The target is TsaE, the ATPase subunit of the tRNA (adenosine(37)-N6)-threonylcarbamoyltransferase complex from Similichlamydia.

Target sequence: MSLLPGFFQELSTTLSVTSLSPSSVICCFELQQLTDLTSLFLSYLPEKWNSPFWILLVGDMGSGKTTFVRSLAAHVGVETAHSPTFTLLNLHETSRGTLFHFDLFRLQKRQERTDSLEEFLFSPGLKCVEWPTTDLLQQLKQEATVLHWSVVNASVRSLRIDTAQICTT

Starting 70-residue minibinder: DDDKKKYRQIEIILFDDDDKLYLKISYYTLSADDDSEKKRLPDKEFTYDEFLKNREEIFEYIKELMAEAN

Structure prediction before any mutation:
Amino acid sequence: MSLLPGFFQELSTTLSVTSLSPSSVICCFELQQLTDLTSLFLSYLPEKWNSPFWILLVGDMGSGKTTFVRSLAAHVGVETAHSPTFTLLNLHETSRGTLFHFDLFRLQKRQERTDSLEEFLFSPGLKCVEWPTTDLLQQLKQEATVLHWSVVNASVRSLRIDTAQICTT
Amino acid sequence: DDDKKKYRQIEIILFDDDDKLYLKISYYTLSADDDSEKKRLPDKEFTYDEFLKNREEIFEYIKELMAEAN
């Protein structure tokens, strides 16, 4: 599954988009437009998630990472996306497959091993990973979509989207 | 005449107690049209070290919980 040419083109019809390379764009948007963005992401994934798909979310606390995952989850029927304060991982059954929502902040802060999570990271399903480690980013650089979140102001976010080029065939 | 579809959720949280890191696994089933109707199994708690030692077994347990009804 490739996000590249159709996804970026379609994104630019609704958001302000600046291309950095064939596989990377920056977009700016109001937080209320987030549901359009997450709907678009889901439309470029298979109807059933029979292999792993990764969205890695990088950014400071409060930048929009968890809100993105909640919005995405809502589109697949997960309506109570509480952000438990101490969550490591939520698994949500959906009509399309399992949605995995990781938050690796606390494991990294304690310098604990994250390779213990490999069975979950590489099983079939959609993986939304907040606070990915440097090792995970490197390991998946050819396969994941990486979202780099920044705050412009209270209601506006800037997002750099880096997608894997090699999943195009 | 099928029953209402139910969705499964597993929540895994980390917490500190008495200078040790613990992991708690919670299991829910939710009705698609009513959040207030959920079925919950008893939580399972491990130290993080126990989780590391037994991670294959714990993953298989979670996979069994998440499997579609036979």
């Amino acid at each position: 599954m490739s996000l590249l040419p159709g996804f970026f083109q379609e994104l630019s019809t609704t958001l302000s988009v600046t291309s950095l390379s064939p596989s990377s764009v920056i977009c700016c948007f109001e937080l209320q437009q987030l549901t359009d963005l997450t709907s678009l992401f889901l439309s470029y994934l298979p109807e059933k998630w029979n292999s792993p798909f990764w969205i890695l979310l990088v950014g400071d606390m409060g930048s929009g990472k968890t809100t993105f995952v909640r919005s995405l989850a809502a589109h697949v029927g997960v309506e109570t996306a509480h952000s438990p304060t101490f969550t490591l991982l939520n698994l949500h059954e959906t009509s399309r497959g399992t949605l995995f929502h990781f938050d690796l902040f606390r494991l990294q802060k304690r310098q604990e091993r994250t390779d213990s999570l490999e069975e979950f990271l590489f099983s079939p399903g959609l993986k939304c990973v907040e606070w990915p480690t440097t090792d995970l980013l490197q390991q998946l650089k050819q396969e994941a979509t990486v979202l780099h979140w920044s705050v412009v102001n209270a209601s506006v976010r800037s997002l750099r989207i880096d997608t894997a080029q090699i999943c195009t065939t | 005449d099928d029953d209402k579809k139910k969705y499964r959720q597993i929540e895994i949280i980390l917490f500190d107690d008495d200078d040790k890191l613990y992991l708690k696994i919670s299991y829910y089933t939710l009705s698609a049209d009513d959040d207030s109707e959920k079925k919950r199994l008893p939580d399972k708690e491990f130290t993080y070290d126990e989780f590391l030692k037994n991670r294959e077994e714990i993953f298989e347990y979670i996979k069994e919980l998440m499997a579609e009804a036979n």

All structures and effects on binding described here are computed predictions, not measurements.

## Trial 1: D35A+E56K

Both replacements remove an acid from the binder: D35, in strand 3, lies near target E79, and E56, in the helix, lies near target E119. The pair is predicted to be advantageous and becomes the running best. A35 only grazes E79, while K56 rests against E119. Relief of repulsion between negative charges is the likely reason, though either site could supply the gain.

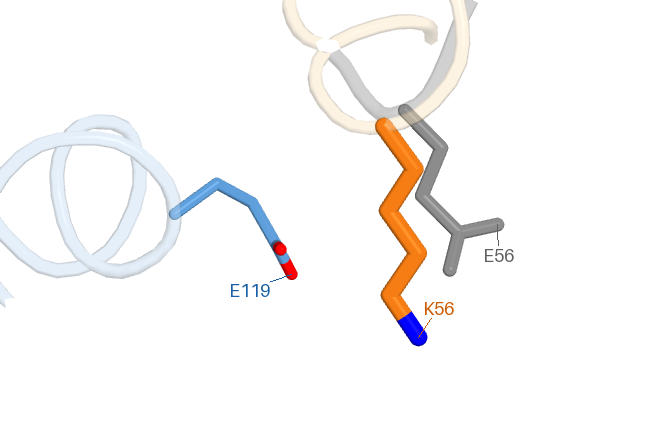
E56K beside target E119, with the old side chain in gray, the new one in orange and target residues in blue. In every panel, a dashed line is a polar contact in that particular model; the text goes by what most predictions agree on, which may be fewer bonds.

## Trial 2: Q9G+K56N

In binder strand 1, Q9 hydrogen-bonds to target N90 and leans on H92, while binder K56 touches target E119. The prediction is that these replacements are damaging, so both are dropped. G9 merely brushes target L91, N56 makes no lasting contact, and binder E11 loses touch with target N90. Besides removing a side chain, glycine may loosen a strand that pairs with the target's backbone.

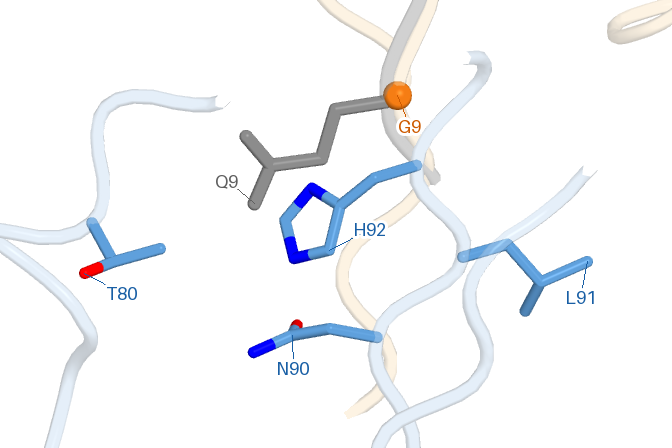
Q9G with target T80, N90, L91 and H92.

## Trial 3: R8K+E11Q

Binder R8 holds target E93 through backbone hydrogen bonds and a salt bridge, and binder E11 lies against target P84 and N90. This combination is predicted to be advantageous and is carried forward. K8 preserves the arginine's interactions, Q11 adds a hydrogen bond to N90, and binder Y7 gains one to the backbone of target G77. Glutamine's amide, which can both donate and accept hydrogen bonds, may suit N90 better than an acid does.

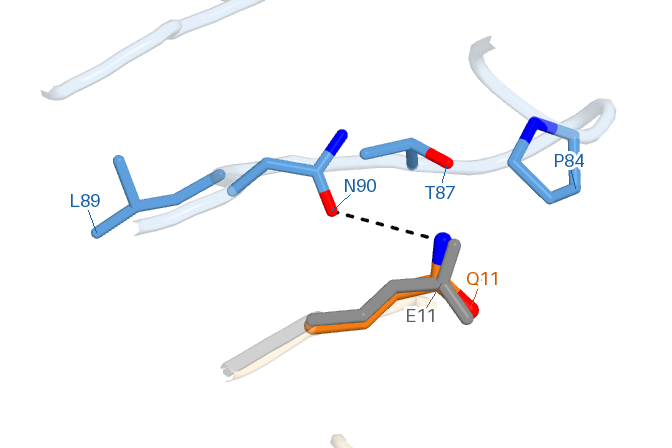
E11Q with target P84, T87, L89 and N90.

## Trial 4: Y48I+M66I

From the binder helix, Y48 presses against target L107 and E112 and hydrogen-bonds to S116 and the backbone of R113. Binder M66 touches target L91 and E93. The replacements are predicted to be severely damaging and are discarded. I48 keeps none of the tyrosine's contacts, I66 retains only E93, and binder Y7 and K8 lose some of their hold. Isoleucine has neither tyrosine's reach nor its hydroxyl, a plausible cause, although M66I may contribute.

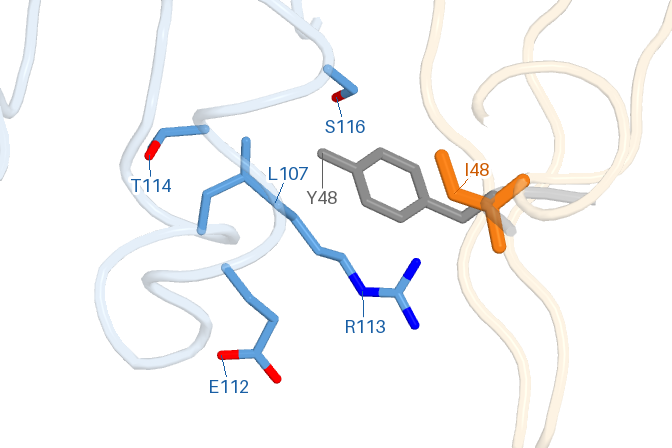
Y48I with target L107, E112, R113, T114 and S116.

## Trial 5: I12L+L52V

Binder I12 pairs its backbone with target L88 and L89 and sets its side chain against L89. In the binder helix, L52 touches target R113 and S116. Both replacements together are predicted to be tolerated, leaving the running best unchanged. L12 reproduces the isoleucine's contacts, and V52 keeps only S116. Binder I13 and M66 slip off target T87 and L91, respectively. Intact strand pairing may explain why these small losses have little effect.

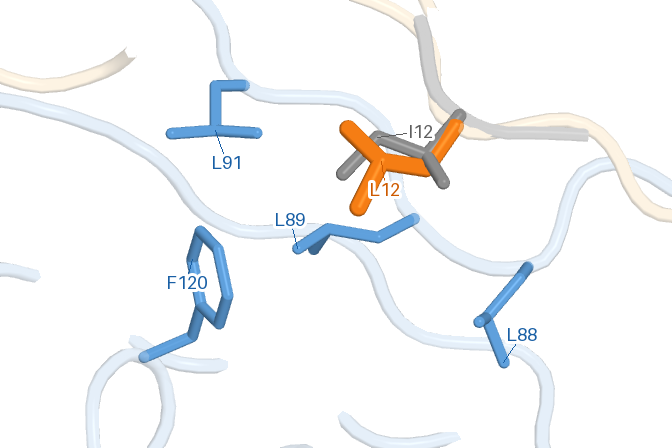
I12L with target L88, L89, L91 and F120.

## Trial 6: Q11N+I13Q

Binder Q11 touches target P84 and hydrogen-bonds to N90, while binder I13 rests on target T87. The predicted effect is neutral: the pair is tolerated but not adopted. N11 keeps the glutamine's partners and adds a hydrogen bond to T87. Q13 meets target P84 and F86 and bonds to the backbone of T85. Elsewhere, binder D16 loses its salt bridge to target R106, and Y7 switches from target G77 to T80, so gains and losses may cancel.

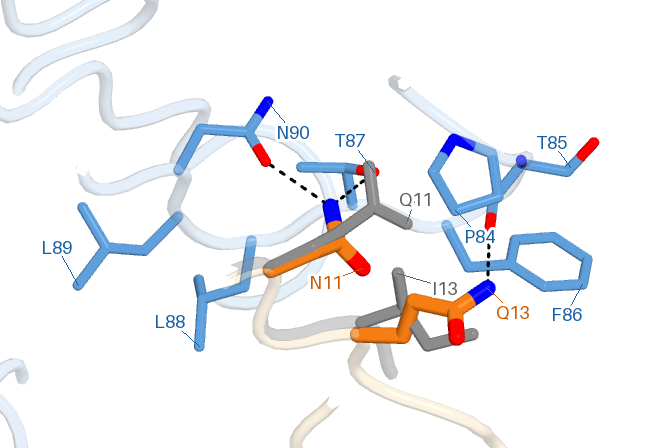
Q11N+I13Q with target P84 through N90.

## Trial 7: K8E+I12V

Binder K8 forms backbone hydrogen bonds and a salt bridge with target E93, and binder I12 pairs with target L88 and L89. A heavily damaging effect is predicted, and the running best stands. V12 maintains the isoleucine's contacts, but E8 only skims target H92 and E93, and binder Y7 lets go of target G77. The charge reversal is the likelier cause, since an acid facing E93 could push this end of the strand away.

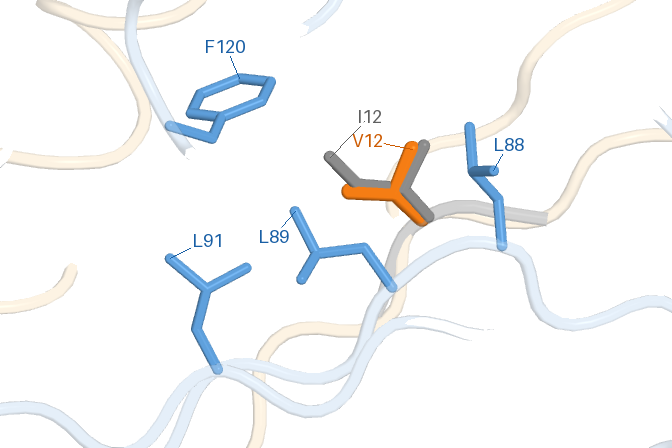
I12V with target L88, L89, L91 and F120.

## Trial 8: I13Q+D16Q

Binder I13 touches target T87, and D16, farther along strand 1, forms salt bridges with target R106 and R110. These replacements are predicted to be tolerated, with no gain, and are not kept. Q13 sits loosely beside target P84 through L88, while Q16 hydrogen-bonds to R110. Although the salt bridges look valuable, a neutral polar contact seems enough here, perhaps because water competes for the charged groups.

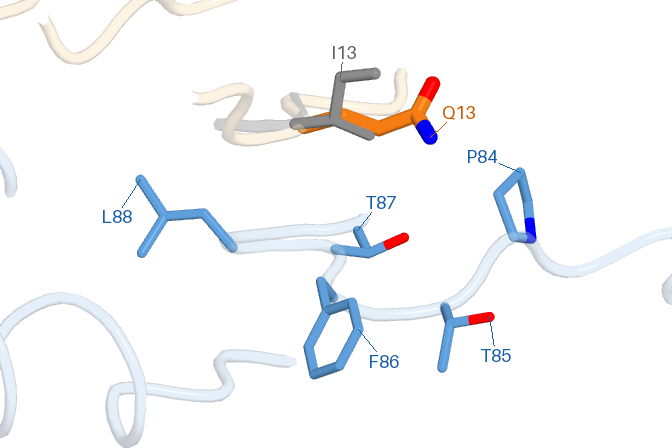
I13Q with target P84, T85, F86, T87 and L88.

## Trial 9: K56L+I62E

Along the binder helix, K56 contacts target E119 and I62 contacts target F120. The pair comes out as tolerated in the prediction, so the running best stays. L56 has little contact with E119, but binder R55 now forms a salt bridge to it, possibly compensating for the lysine. E62 still lies against F120, presumably through its nonpolar stem. Position 56 thus appears not to require a positive charge.

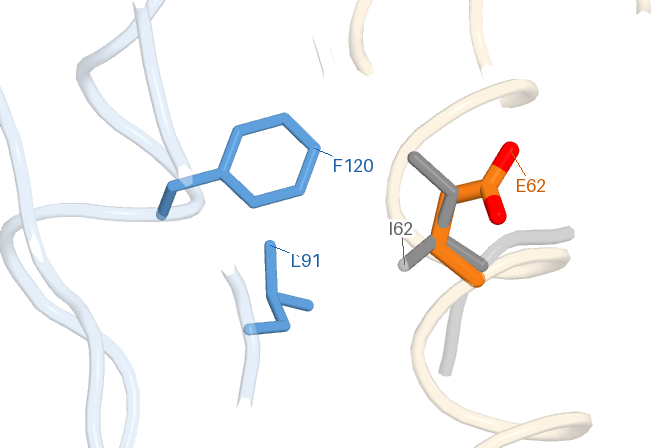
I62E with target L91 and F120.

## Trial 10: L14V+Y48M

Binder L14 pairs its backbone with target F86 and nestles against L88, R106 and L107. Binder Y48 also touches target L107, along with E112, and hydrogen-bonds to R113 and S116. The combination is predicted to be strongly damaging and is rejected. V14 keeps the backbone pairing but reaches only L88, M48 scarcely meets L107, and binder F51 loses target L117. Both replacements probably leave the area around L107 underfilled. This echoes trial 4, although neither trial changes Y48 alone.

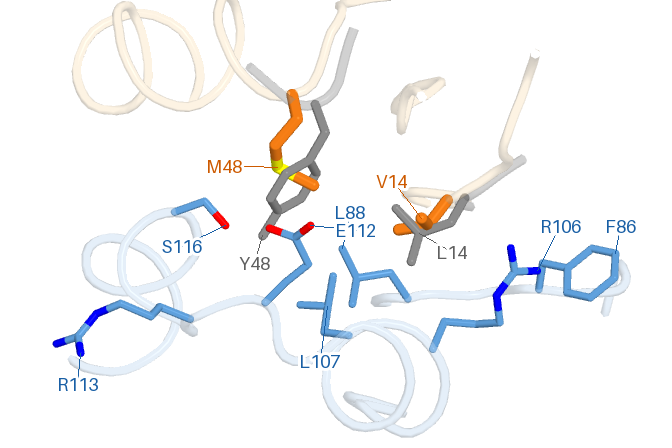
L14V+Y48M with target F86, L88, R106, L107, E112, R113 and S116.

## Trial 11: L21Y+F59I

In binder strand 2, L21 lies against target R110 and E112. In the binder helix, F59 spans target E119, F120 and S123. The predicted result is very damaging, and neither replacement is retained. Y21 hydrogen-bonds to R110 but leaves E112, I59 no longer reaches S123, and binder K8 loses its salt bridge to target E93. A new salt bridge from binder K63 to E119 does not make up the difference. Poorer shape matching at either site could be responsible.

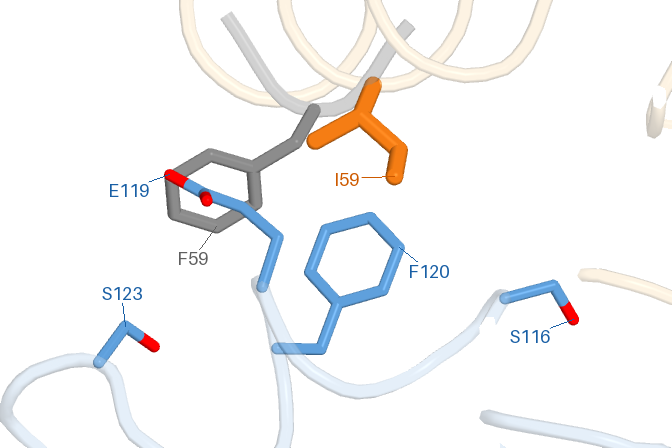
F59I with target S116, E119, F120 and S123.

## Trial 12: Y7R+L30V

Binder Y7 rests on target G77 and hydrogen-bonds to its backbone, while L30, in binder strand 2, just grazes target T80. The pair is predicted to be advantageous and becomes the new running best. R7 keeps the bond to G77 and lies against target V78, whereas V30 has no persistent target contact. A flexible, positive side chain may suit this loop, with target E79 and E93 nearby, but an indirect benefit from V30 remains possible.

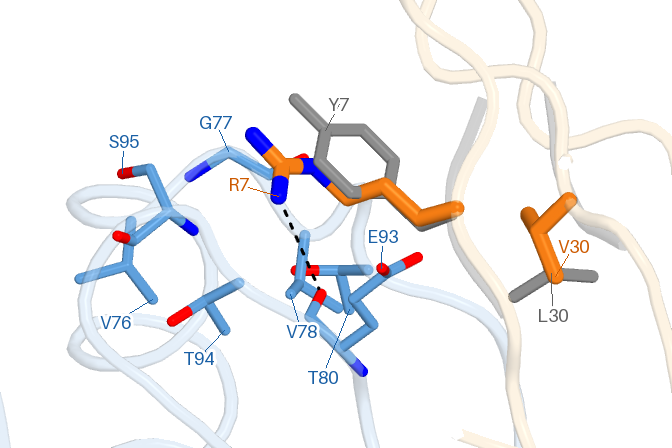
Y7R+L30V with target V76, G77, V78, T80, E93, T94 and S95.

## Trial 13: I12L+F51Y

Binder I12 pairs with target L88 and L89, and F51, in the binder helix, touches target S116, L117 and F120. Predicted binding changes little, so the replacements count as tolerated and are not adopted. L12 additionally reaches F120. Y51 hydrogen-bonds to the backbone of S116 but gives up L117 and F120, and binder R55 gains a salt bridge to target E119. New polar contacts may balance the lost packing.

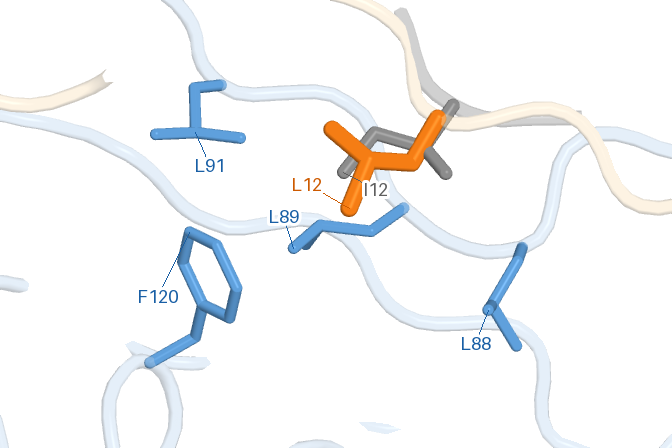
I12L with target L88, L89, L91 and F120.

## Trial 14: R7Y+K8N

Binder R7 engages target G77 and V78, and binder K8 holds target E93 by its backbone and a salt bridge. Replacing both is predicted to be highly damaging, and the running best remains. Y7 makes only glancing contact with G77 and E93. N8 keeps the backbone pairing and hydrogen-bonds to E93, but cannot form the salt bridge. Since earlier running bests carried Y7, the size of the drop suggests that losing the charge at position 8 matters, consistent with trial 7.

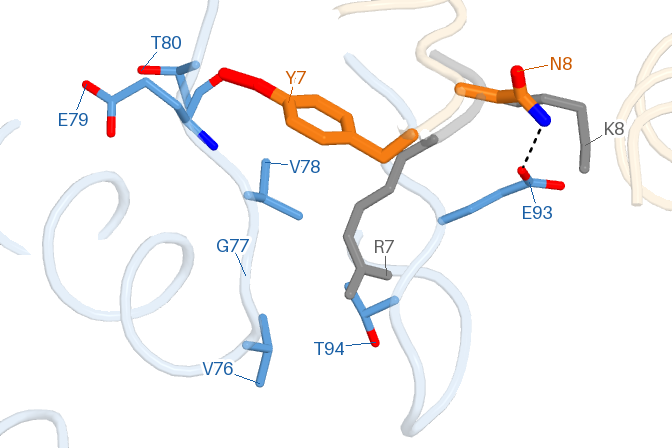
R7Y+K8N with target V76 through T80, E93 and T94.

## Trial 15: D16E+S36T

Binder D16 bridges to target R106 and R110, while S36, in binder strand 3, has no stable contact with the target. This pair is predicted to be tolerated, without improvement, and is set aside. E16 keeps only the salt bridge to R110, against which it also rests, and T36 stays out of the interface. As in trial 8, the link to R106 appears dispensable.

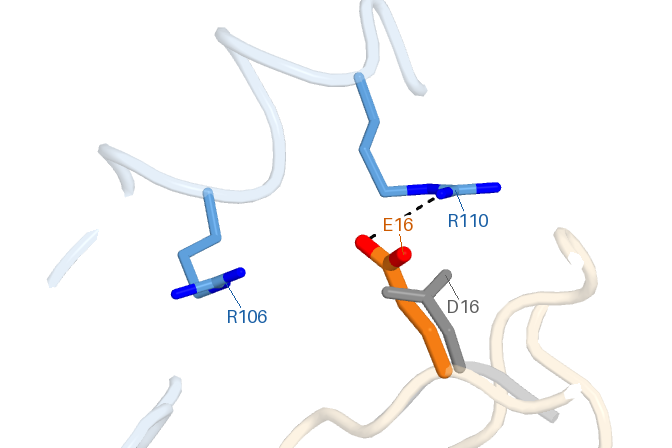
D16E with target R106 and R110.

## Trial 16: I12L+E57Q

Binder I12 pairs with target L88 and L89, whereas E57, in the binder helix, does not engage the target. Together the replacements are predicted to be tolerated, and the running best is unchanged. L12 keeps the same partners and Q57 gains none, while binder Q11 and I13 lose their packing against target N90 and T87, respectively. Leucine and isoleucine seem interchangeable here, probably because both preserve the backbone pairing and the contact with L89.

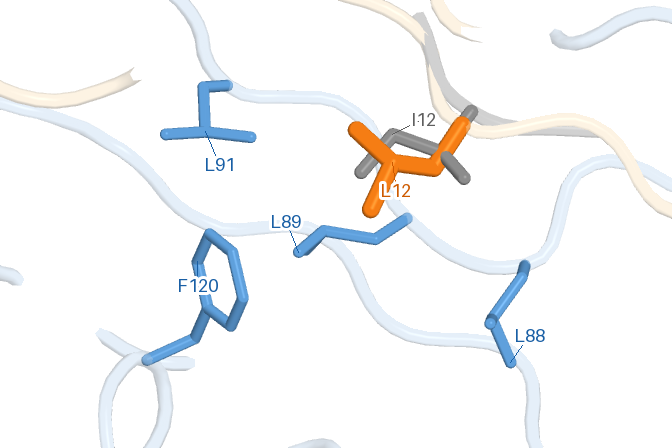
I12L with target L88, L89, L91 and F120.

## The final design

The overall best comes from trial 12 and carries Y7R+R8K+E11Q+L30V+D35A+E56K. It is predicted to bind far better than the starting design, with a confidently modelled interface.

Final sequence: DDDKKKRKQIQIILFDDDDKLYLKISYYTVSADDASEKKRLPDKEFTYDEFLKNRKEIFEYIKELMAEAN

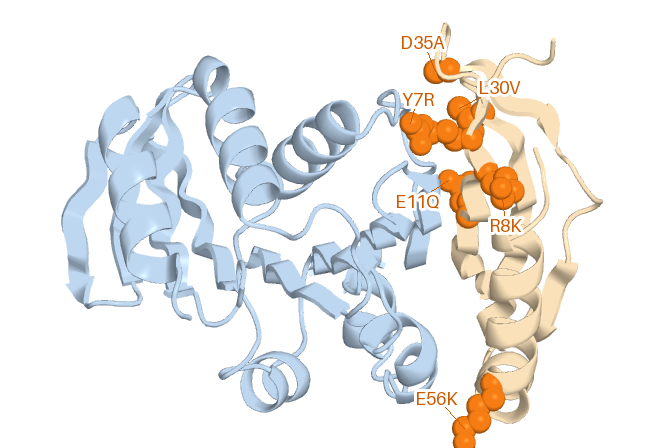
The whole final complex, with the target in pale blue, the binder in pale orange and side chains that differ from the start as orange spheres.

## What this target wants

Because replacements come in pairs, preferences at single positions are inferences. The predictions favor a binder strand that pairs its backbone, through positions 8, 10, 12 and 14, with target residues from F86 to E93. Along that strand, they favor arginine at 7, lysine or arginine at 8 facing target E93, glutamine at 9, an amide at 11 beside target N90, isoleucine or leucine at 12, and leucine at 14.

The binder helix supplies the other main surface. Here the predictions favor keeping tyrosine at 48 to reach target L107, R113 and S116, an aromatic ring at 51, and phenylalanine at 59 against target E119, F120 and S123. Leucine at binder position 21 is also best kept. Positions 13, 16, 52 and 62 appear more forgiving.

The predictions argue against acids at binder positions 8, 35 and 56, which face target glutamates. They also disfavor a neutral residue at 8, glycine at 9, and smaller side chains at 14, 48 and 59.